# Mutations in a nanobody against a nuclear transport factor 2 family protein

The target is a nuclear transport factor 2 family protein from Gammaproteobacteria.

Target sequence: MNDSKKLEHFLHVQVEHWNKGDKEGFLGCYRDIAENGLDIEYVGYPKADPWVTLNAMWDQEREKIRIDILAAIVSGNEAACHHRNNRTTGEPATHTIELYKFENGHLSARYFIGR

Starting nanobody, numbered sequentially like the target: QVQLVETGGGLVQAGGSLRLSCAASGRTSGINITAWFRQAPGTEREFVALIIFGFLPFYADSVKGRFVISRDNDKNMAYLQMNSLKSEDTAIYYCGASSRPLREDGSYEDNMDYWGQGTQVTVSS

In silico complex, binder last:
Amino acid sequence: MNDSKKLEHFLHVQVEHWNKGDKEGFLGCYRDIAENGLDIEYVGYPKADPWVTLNAMWDQEREKIRIDILAAIVSGNEAACHHRNNRTTGEPATHTIELYKFENGHLSARYFIGR
Amino acid sequence: QVQLVETGGGLVQAGGSLRLSCAASGRTSGINITAWFRQAPGTEREFVALIIFGFLPFYADSVKGRFVISRDNDKNMAYLQMNSLKSEDTAIYYCGASSRPLREDGSYEDNMDYWGQGTQVTVSS
């Protein structure tokens, strides 16, 4: 499977595991694609260890958020996604734009958080 | 406008624990960062801990492993659990909040748009 197909698969499967409440499946998607490294950045905020970030994201937000993929566009080894994060509390949904690069087993993710 | 009110300060013996609370009210929807700072007499206010988006924490080296920051976004509450307290933790503790991204050259204090009035923590030997 080439990098473009691996990236496209990852983009959908990670959200599937999130919505199912399958933490090991969610983290597993990242382990499988990011064999040679993972970077995660909330744009405009300091970086933390990516695995600490993913675990904190899951532990604090998973029960509160169900994700709709409104757009996912893959071009070569890069992708752009638009997620609507529906809140289980009935509050207005939040939106993120996520940019991905995947090359030689290294995945970089940059998240733009909307209000 | 956002208003921040700290509670939970007090007198505690060295080695003890204390939990501070920060209640936010007003137009809080744009707040992405909540933080705690402290100031001892005759010193500059120093960073203690911050939490981004309610889940991503960062700590000053002097408190790492002893203090835990958390946030309940539904209640607009932030907390600082302080364990294994030392006399050097004695200070006025301030809650801060920001809707702006953090600066790369990074005085976290300068990033805060809103401040509480502070709560005194005194650690006795």

All structures and binding effects are computed, not measured, and may be mistaken.

1. The first variant changes N to V at position 32, F to I at 53, F to M at 55 and L to H at 102. Its affinity is estimated to be lower than the parent sequence's. No reliable pose emerges. Valine cannot keep N32's hydrogen bond to target Y45, and the CDR2 mutations remove both rings lying against target Y42, either of which may matter.

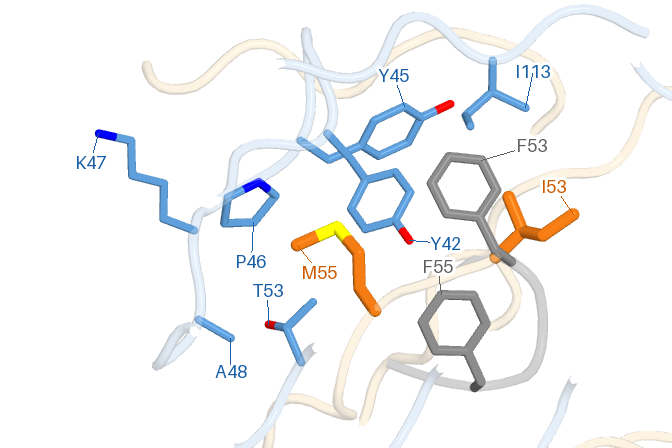
F to M at 55 and F to I at 53, overlaid on the earlier pose near target Y42, Y45 and I113 (old side chains gray, new orange, target blue). Here and below, any dashes link polar atoms that lie close in one sampled model; a bond that most other predictions lack is treated as absent in the text.

2. Mutating I to V at position 52, F to W at 58, S to L at 99 and Y to H at 108 is predicted to impair binding. The variant's placement is uncertain. The parent's F58 rests on target P46, K47 and A48, a loop that may accommodate tryptophan less well.

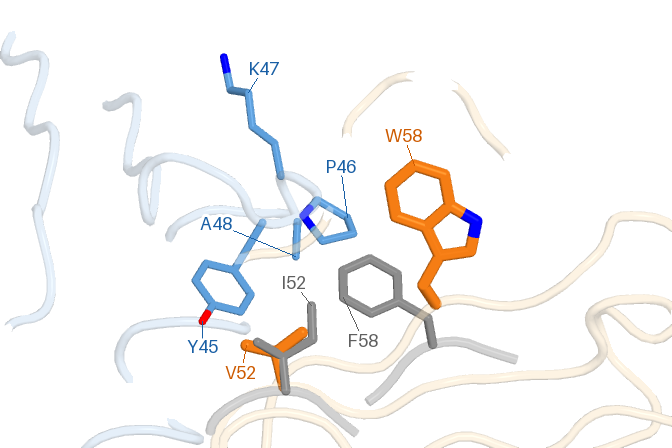
F to W at 58 and I to V at 52, with target Y45 to A48.

3. Following N to P at position 32, I to V at 52, G to S at 54 and P to T at 57, the nanobody is predicted to bind more strongly. Where glycine only grazed target Q60, S54 packs against it and hydrogen-bonds to target E61. Binder F55 trades target Q60 for T53, and framework D74 gains a salt bridge to target K64. V52 still meets target Y45. The gains plausibly outweigh the lost hydrogen bond at 32. This variant becomes the parent sequence.

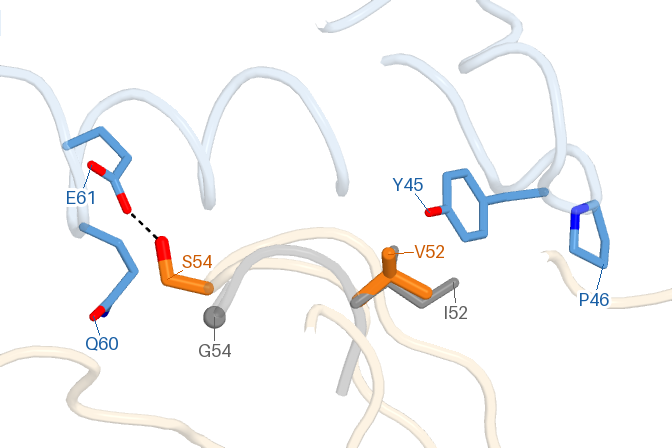
I to V at 52 and G to S at 54, with target Y45, P46, Q60 and E61.

4. F to V at position 53, S to N at 54 and F to Y at 55 give a large predicted impairment. No dependable pose results. Valine may fall short of target Y45 and I113, while tyrosine brings a hydroxyl to F55's partly nonpolar site around target A56 and M57.

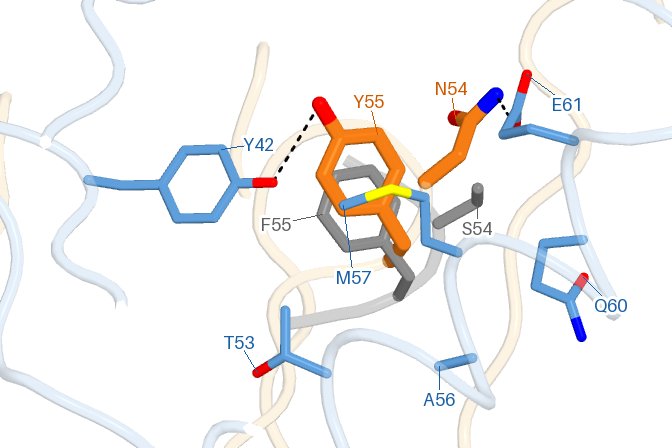
F to Y at 55 and S to N at 54, with target Y42, M57 and E61.

5. With S to D at position 29, T to V at 34, V to T at 52 and T to P at 57, estimated affinity falls far below the parent sequence's. The complex cannot be modelled reliably. Of these positions, only 52 packs firmly on the target, so a polar threonine against target Y45 is one suspect.

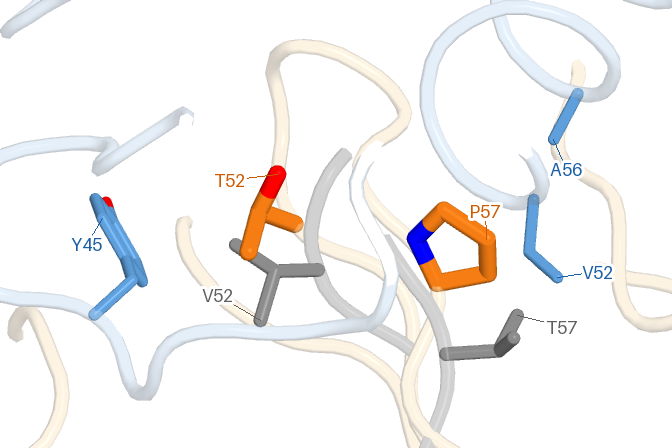
V to T at 52 and T to P at 57, with target Y45, V52 and A56.

6. Changing I to V at position 33, S to T at 98 and R to D at 103 is predicted to improve binding greatly. V33 packs on target Y45 as isoleucine did, T98 makes no stable contact, and D103 merely brushes target P46. These contacts do not explain the gain, although the charge reversal in CDR3 might contribute. All three mutations enter the parent sequence.

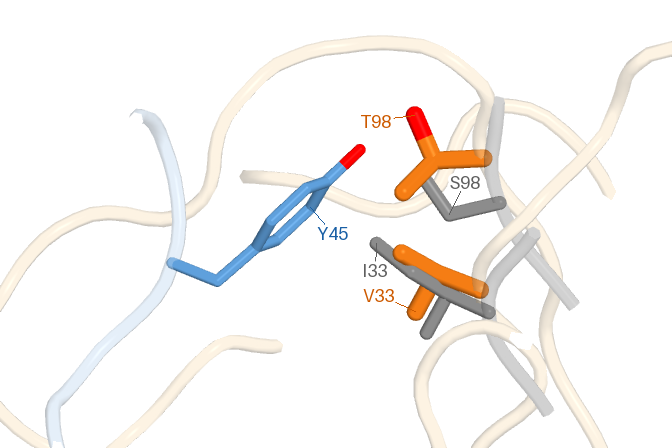
I to V at 33 and S to T at 98, with target Y45.

7. After F to L at position 58, P to G at 101 and Y to R at 108, binding is expected to be much weaker. The pose is unresolved. The parent's three rings pack along target G44 and P46 to A48, and more flexible replacements may support that loop poorly.

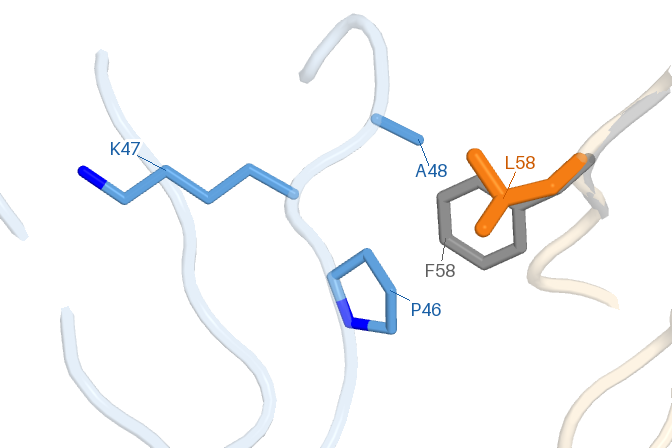
F to L at 58, overlaid on the earlier pose beside target P46, K47 and A48.

8. For F to D at position 53, S to D at 54, F to M at 55 and F to H at 58, the prediction is a severe impairment. No convincing pose is found. D53 would put charge against nonpolar target I113, and D54 could repel target E61, the serine's hydrogen-bond partner.

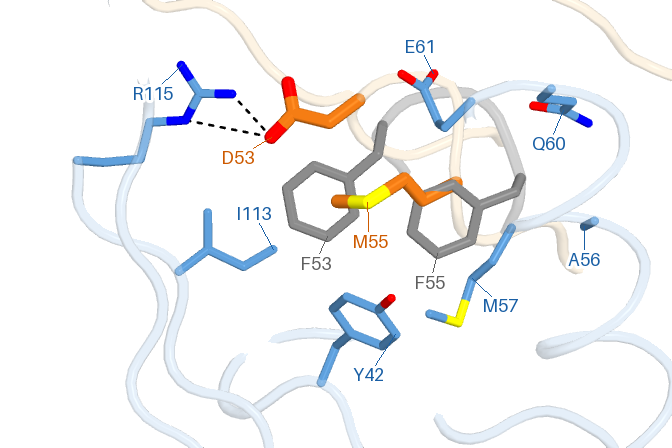
F to M at 55 and F to D at 53, with target Y42, M57 and I113.

9. The variant with V to I at position 52, F to V at 55, P to F at 101 and D to S at 103 has a far lower estimated affinity. Its position on the target is uncertain. Valine probably cannot span F55's site, from target Y42 to the helix bearing T53 and E61.

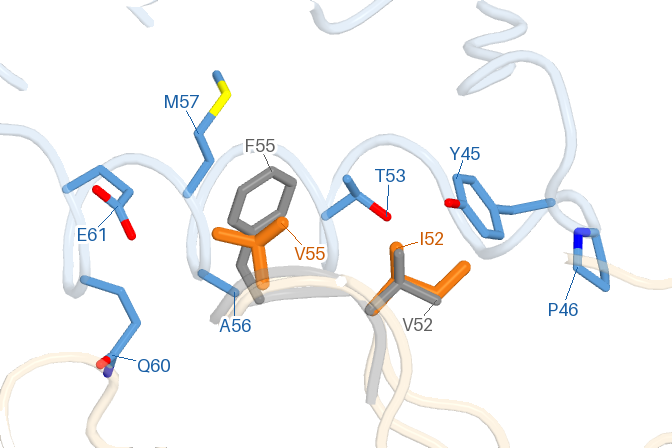
F to V at 55 and V to I at 52, overlaid on the earlier pose near target Y45, A56 and M57.

10. Mutating P to N at position 32, T to V at 34, N to L at 111 and D to E at 113 is expected to strengthen binding. N32 restores the hydrogen bond to target Y45, and binder D103 now packs on target G44 and bonds to it backbone to backbone, though binder Y108 loosens from target P46. The other mutated residues make no lasting contact, so N32 is a plausible but unproven cause. This becomes the parent sequence.

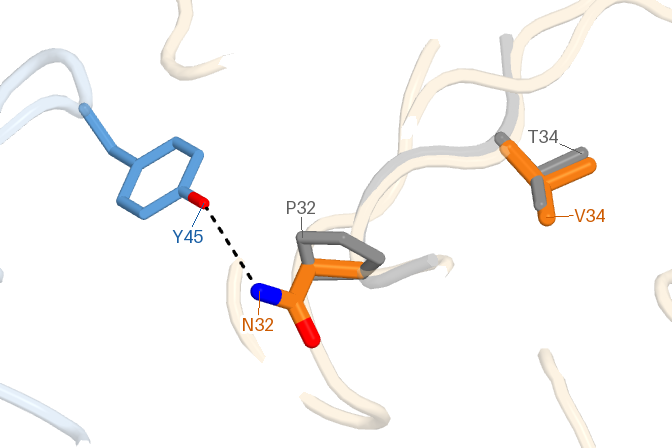
P to N at 32 and T to V at 34, with target Y45.

11. Following V to I at position 33, F to L at 53, S to N at 54 and P to G at 101, modelled binding is much weaker. No pose is trustworthy. Leucine remains nonpolar, but may not reproduce F53's fit against target Y42, Y45 and I113.

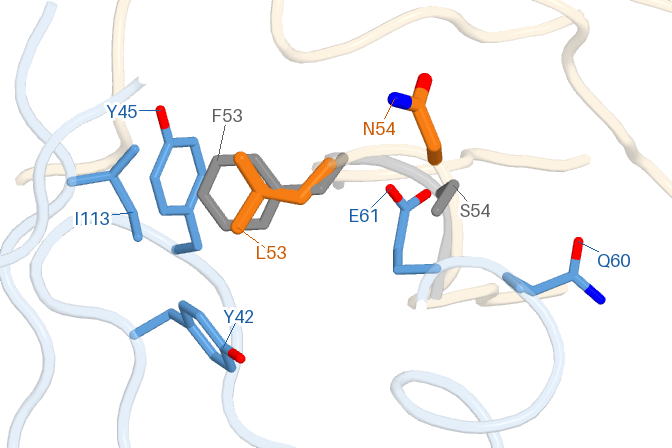
F to L at 53 and S to N at 54, with target Y42, Y45, E61 and I113.

12. V to I at position 33, P to S at 101 and L to N at 102 bring a large computed impairment. I33 keeps its contact with target Y45, and S101 packs closer to target G44 and Y45. N102 retains the backbone bond to target G44 but loses leucine's packing on Y45, and binder D103 releases G44. This suggests that CDR3 benefits from a nonpolar side chain at 102.

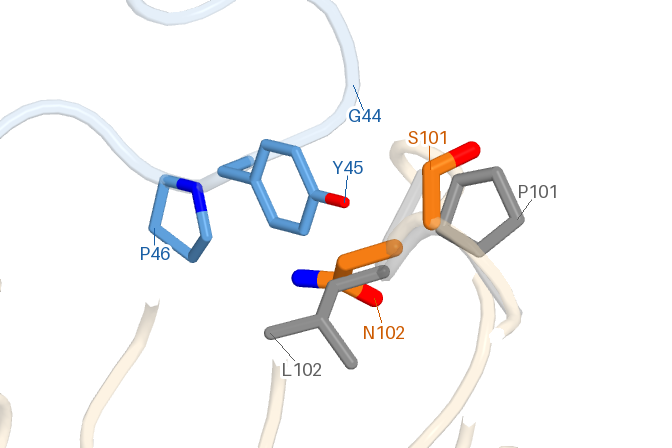
L to N at 102 and P to S at 101, with target G44, Y45 and P46.

13. With N to L at position 32, F to W at 53, R to G at 100 and D to S at 103, estimated affinity is far below the parent sequence's. W53 keeps phenylalanine's partners, but L32 forfeits the hydrogen bond to target Y45, S103 leaves target G44, and binder D74 loses its salt bridge. New contacts, including a backbone hydrogen bond from binder S99 to target R115, apparently do not compensate.

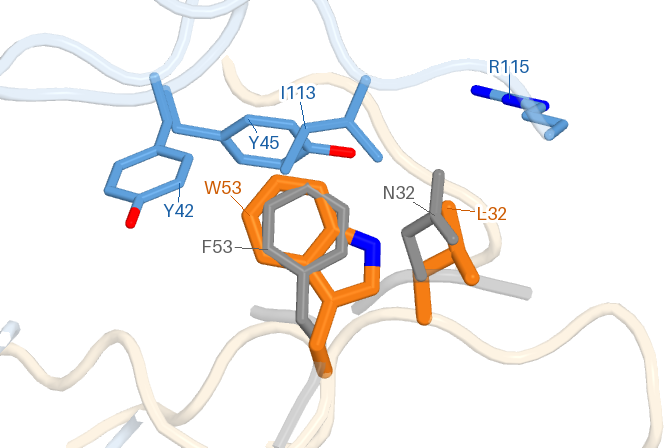
F to W at 53 and N to L at 32, with target Y42, Y45, I113 and R115.

14. Changing V to T at position 52, S to N at 54, L to F at 102 and E to Q at 113 is expected to impair binding severely. No reliable complex emerges. Both V52 and L102 pack on target Y45 in the parent, and added polarity or bulk could disturb that fit.

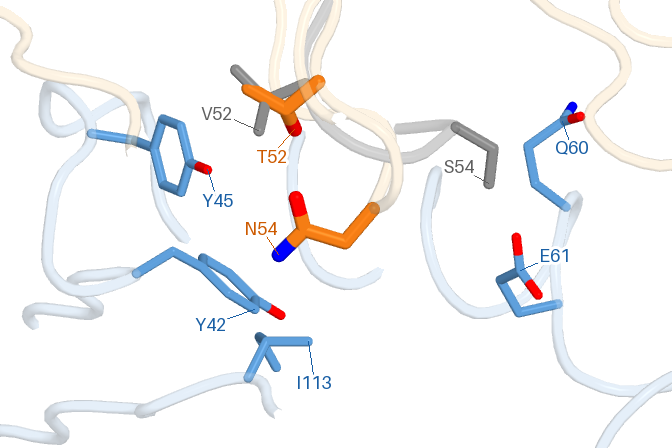
S to N at 54 and V to T at 52, overlaid on the earlier pose near target Y45 and E61.

15. After F to W at position 53, S to N at 54, F to W at 58 and D to T at 103, predicted binding is far weaker. W53 and N54 preserve their predecessors' contacts. However, W58 holds only target P46, losing K47 and A48, while T103 leaves target G44 and binder D74's salt bridge breaks. These losses offer a likelier explanation.

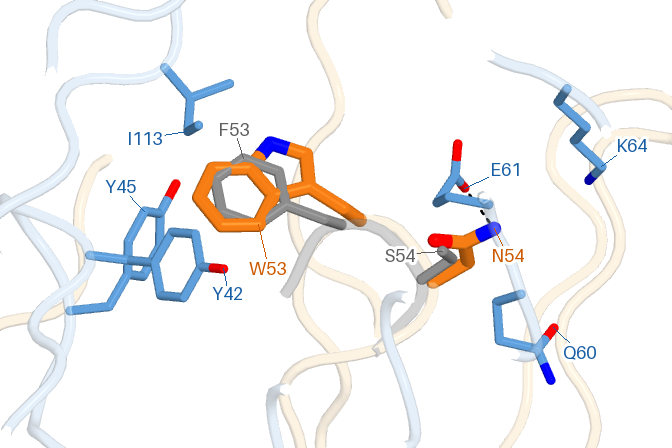
F to W at 53 and S to N at 54, with target Y42, Y45, E61 and I113.

16. F to R at position 53, F to E at 58, R to L at 100 and Y to F at 108 amount to a large predicted impairment. R53 keeps target I113 and hydrogen-bonds to the backbone of target G114, but abandons both tyrosines. E58 retains only target P46, and binder F55 loses target T53. Charged side chains seem poor substitutes for these rings, even with F108 now packing on target P46.

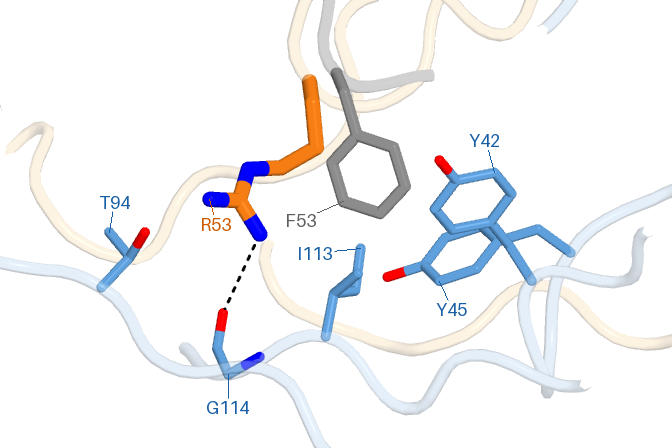
F to R at 53, with target Y42, Y45, I113 and G114.

17. With S to N at position 29, S to Q at 54, L to K at 56 and Y to F at 108, estimated affinity is far lower. The pose is uncertain. Longer amides may disrupt the serines' hydrogen bonds to target R115 and E61, and lysine introduces charge where L56 packs on target Y42.

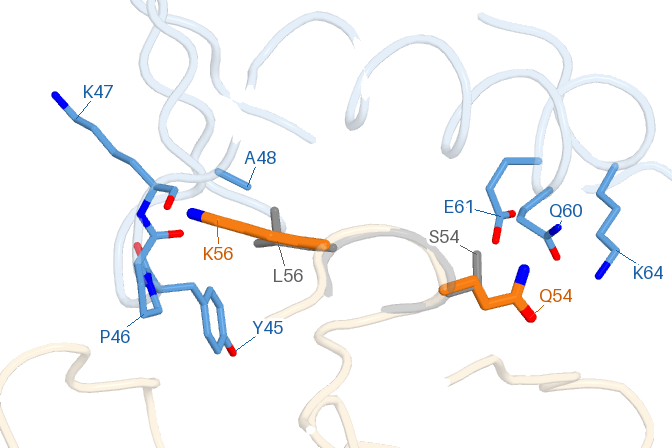
L to K at 56 and S to Q at 54, overlaid on the earlier pose near target Y45, Q60 and E61.

The best design comes from trial 10 and also carries the gains of trials 3 and 6. It has a confidently modelled interface and is predicted to bind far better than the starting nanobody.

Final sequence: QVQLVETGGGLVQAGGSLRLSCAASGRTSGINVVAWFRQAPGTEREFVALIVFSFLTFYADSVKGRFVISRDNDKNMAYLQMNSLKSEDTAIYYCGATSRPLDEDGSYEDLMEYWGQGTQVTVSS

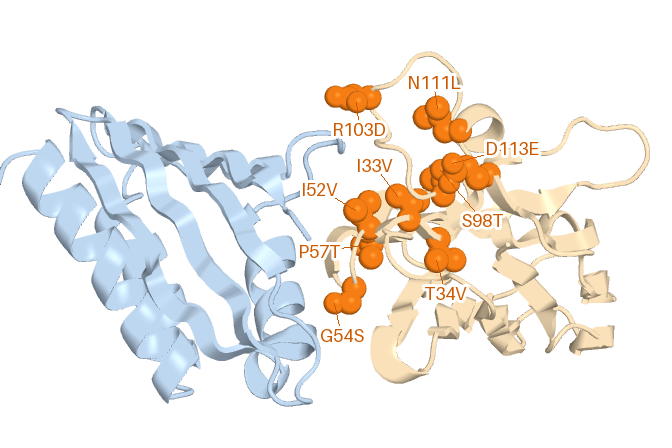
The final complex, with the target pale blue, the binder pale orange and side chains differing from the start as orange spheres.

Because mutations come in groups, preferences at single positions remain inferences. The predictions favor phenylalanines in CDR2: F53 against target Y42, Y45 and I113, F55 between Y42 and the helix, and F58 along P46 to A48. They favor surrounding target Y45 with the binder's aliphatic V33, V52 and L102, plus a hydrogen bond from N32, and keeping L56 against target Y42.

The favored polar contacts join binder S54 to target E61, binder S29 to target R115, binder D74 to target K64, and the backbones of binder L102 and D103 to target G44. The predictions argue against shrinking, enlarging or charging the CDR2 rings, placing polar side chains at 52, 56 or 102, and replacing S54 or D103.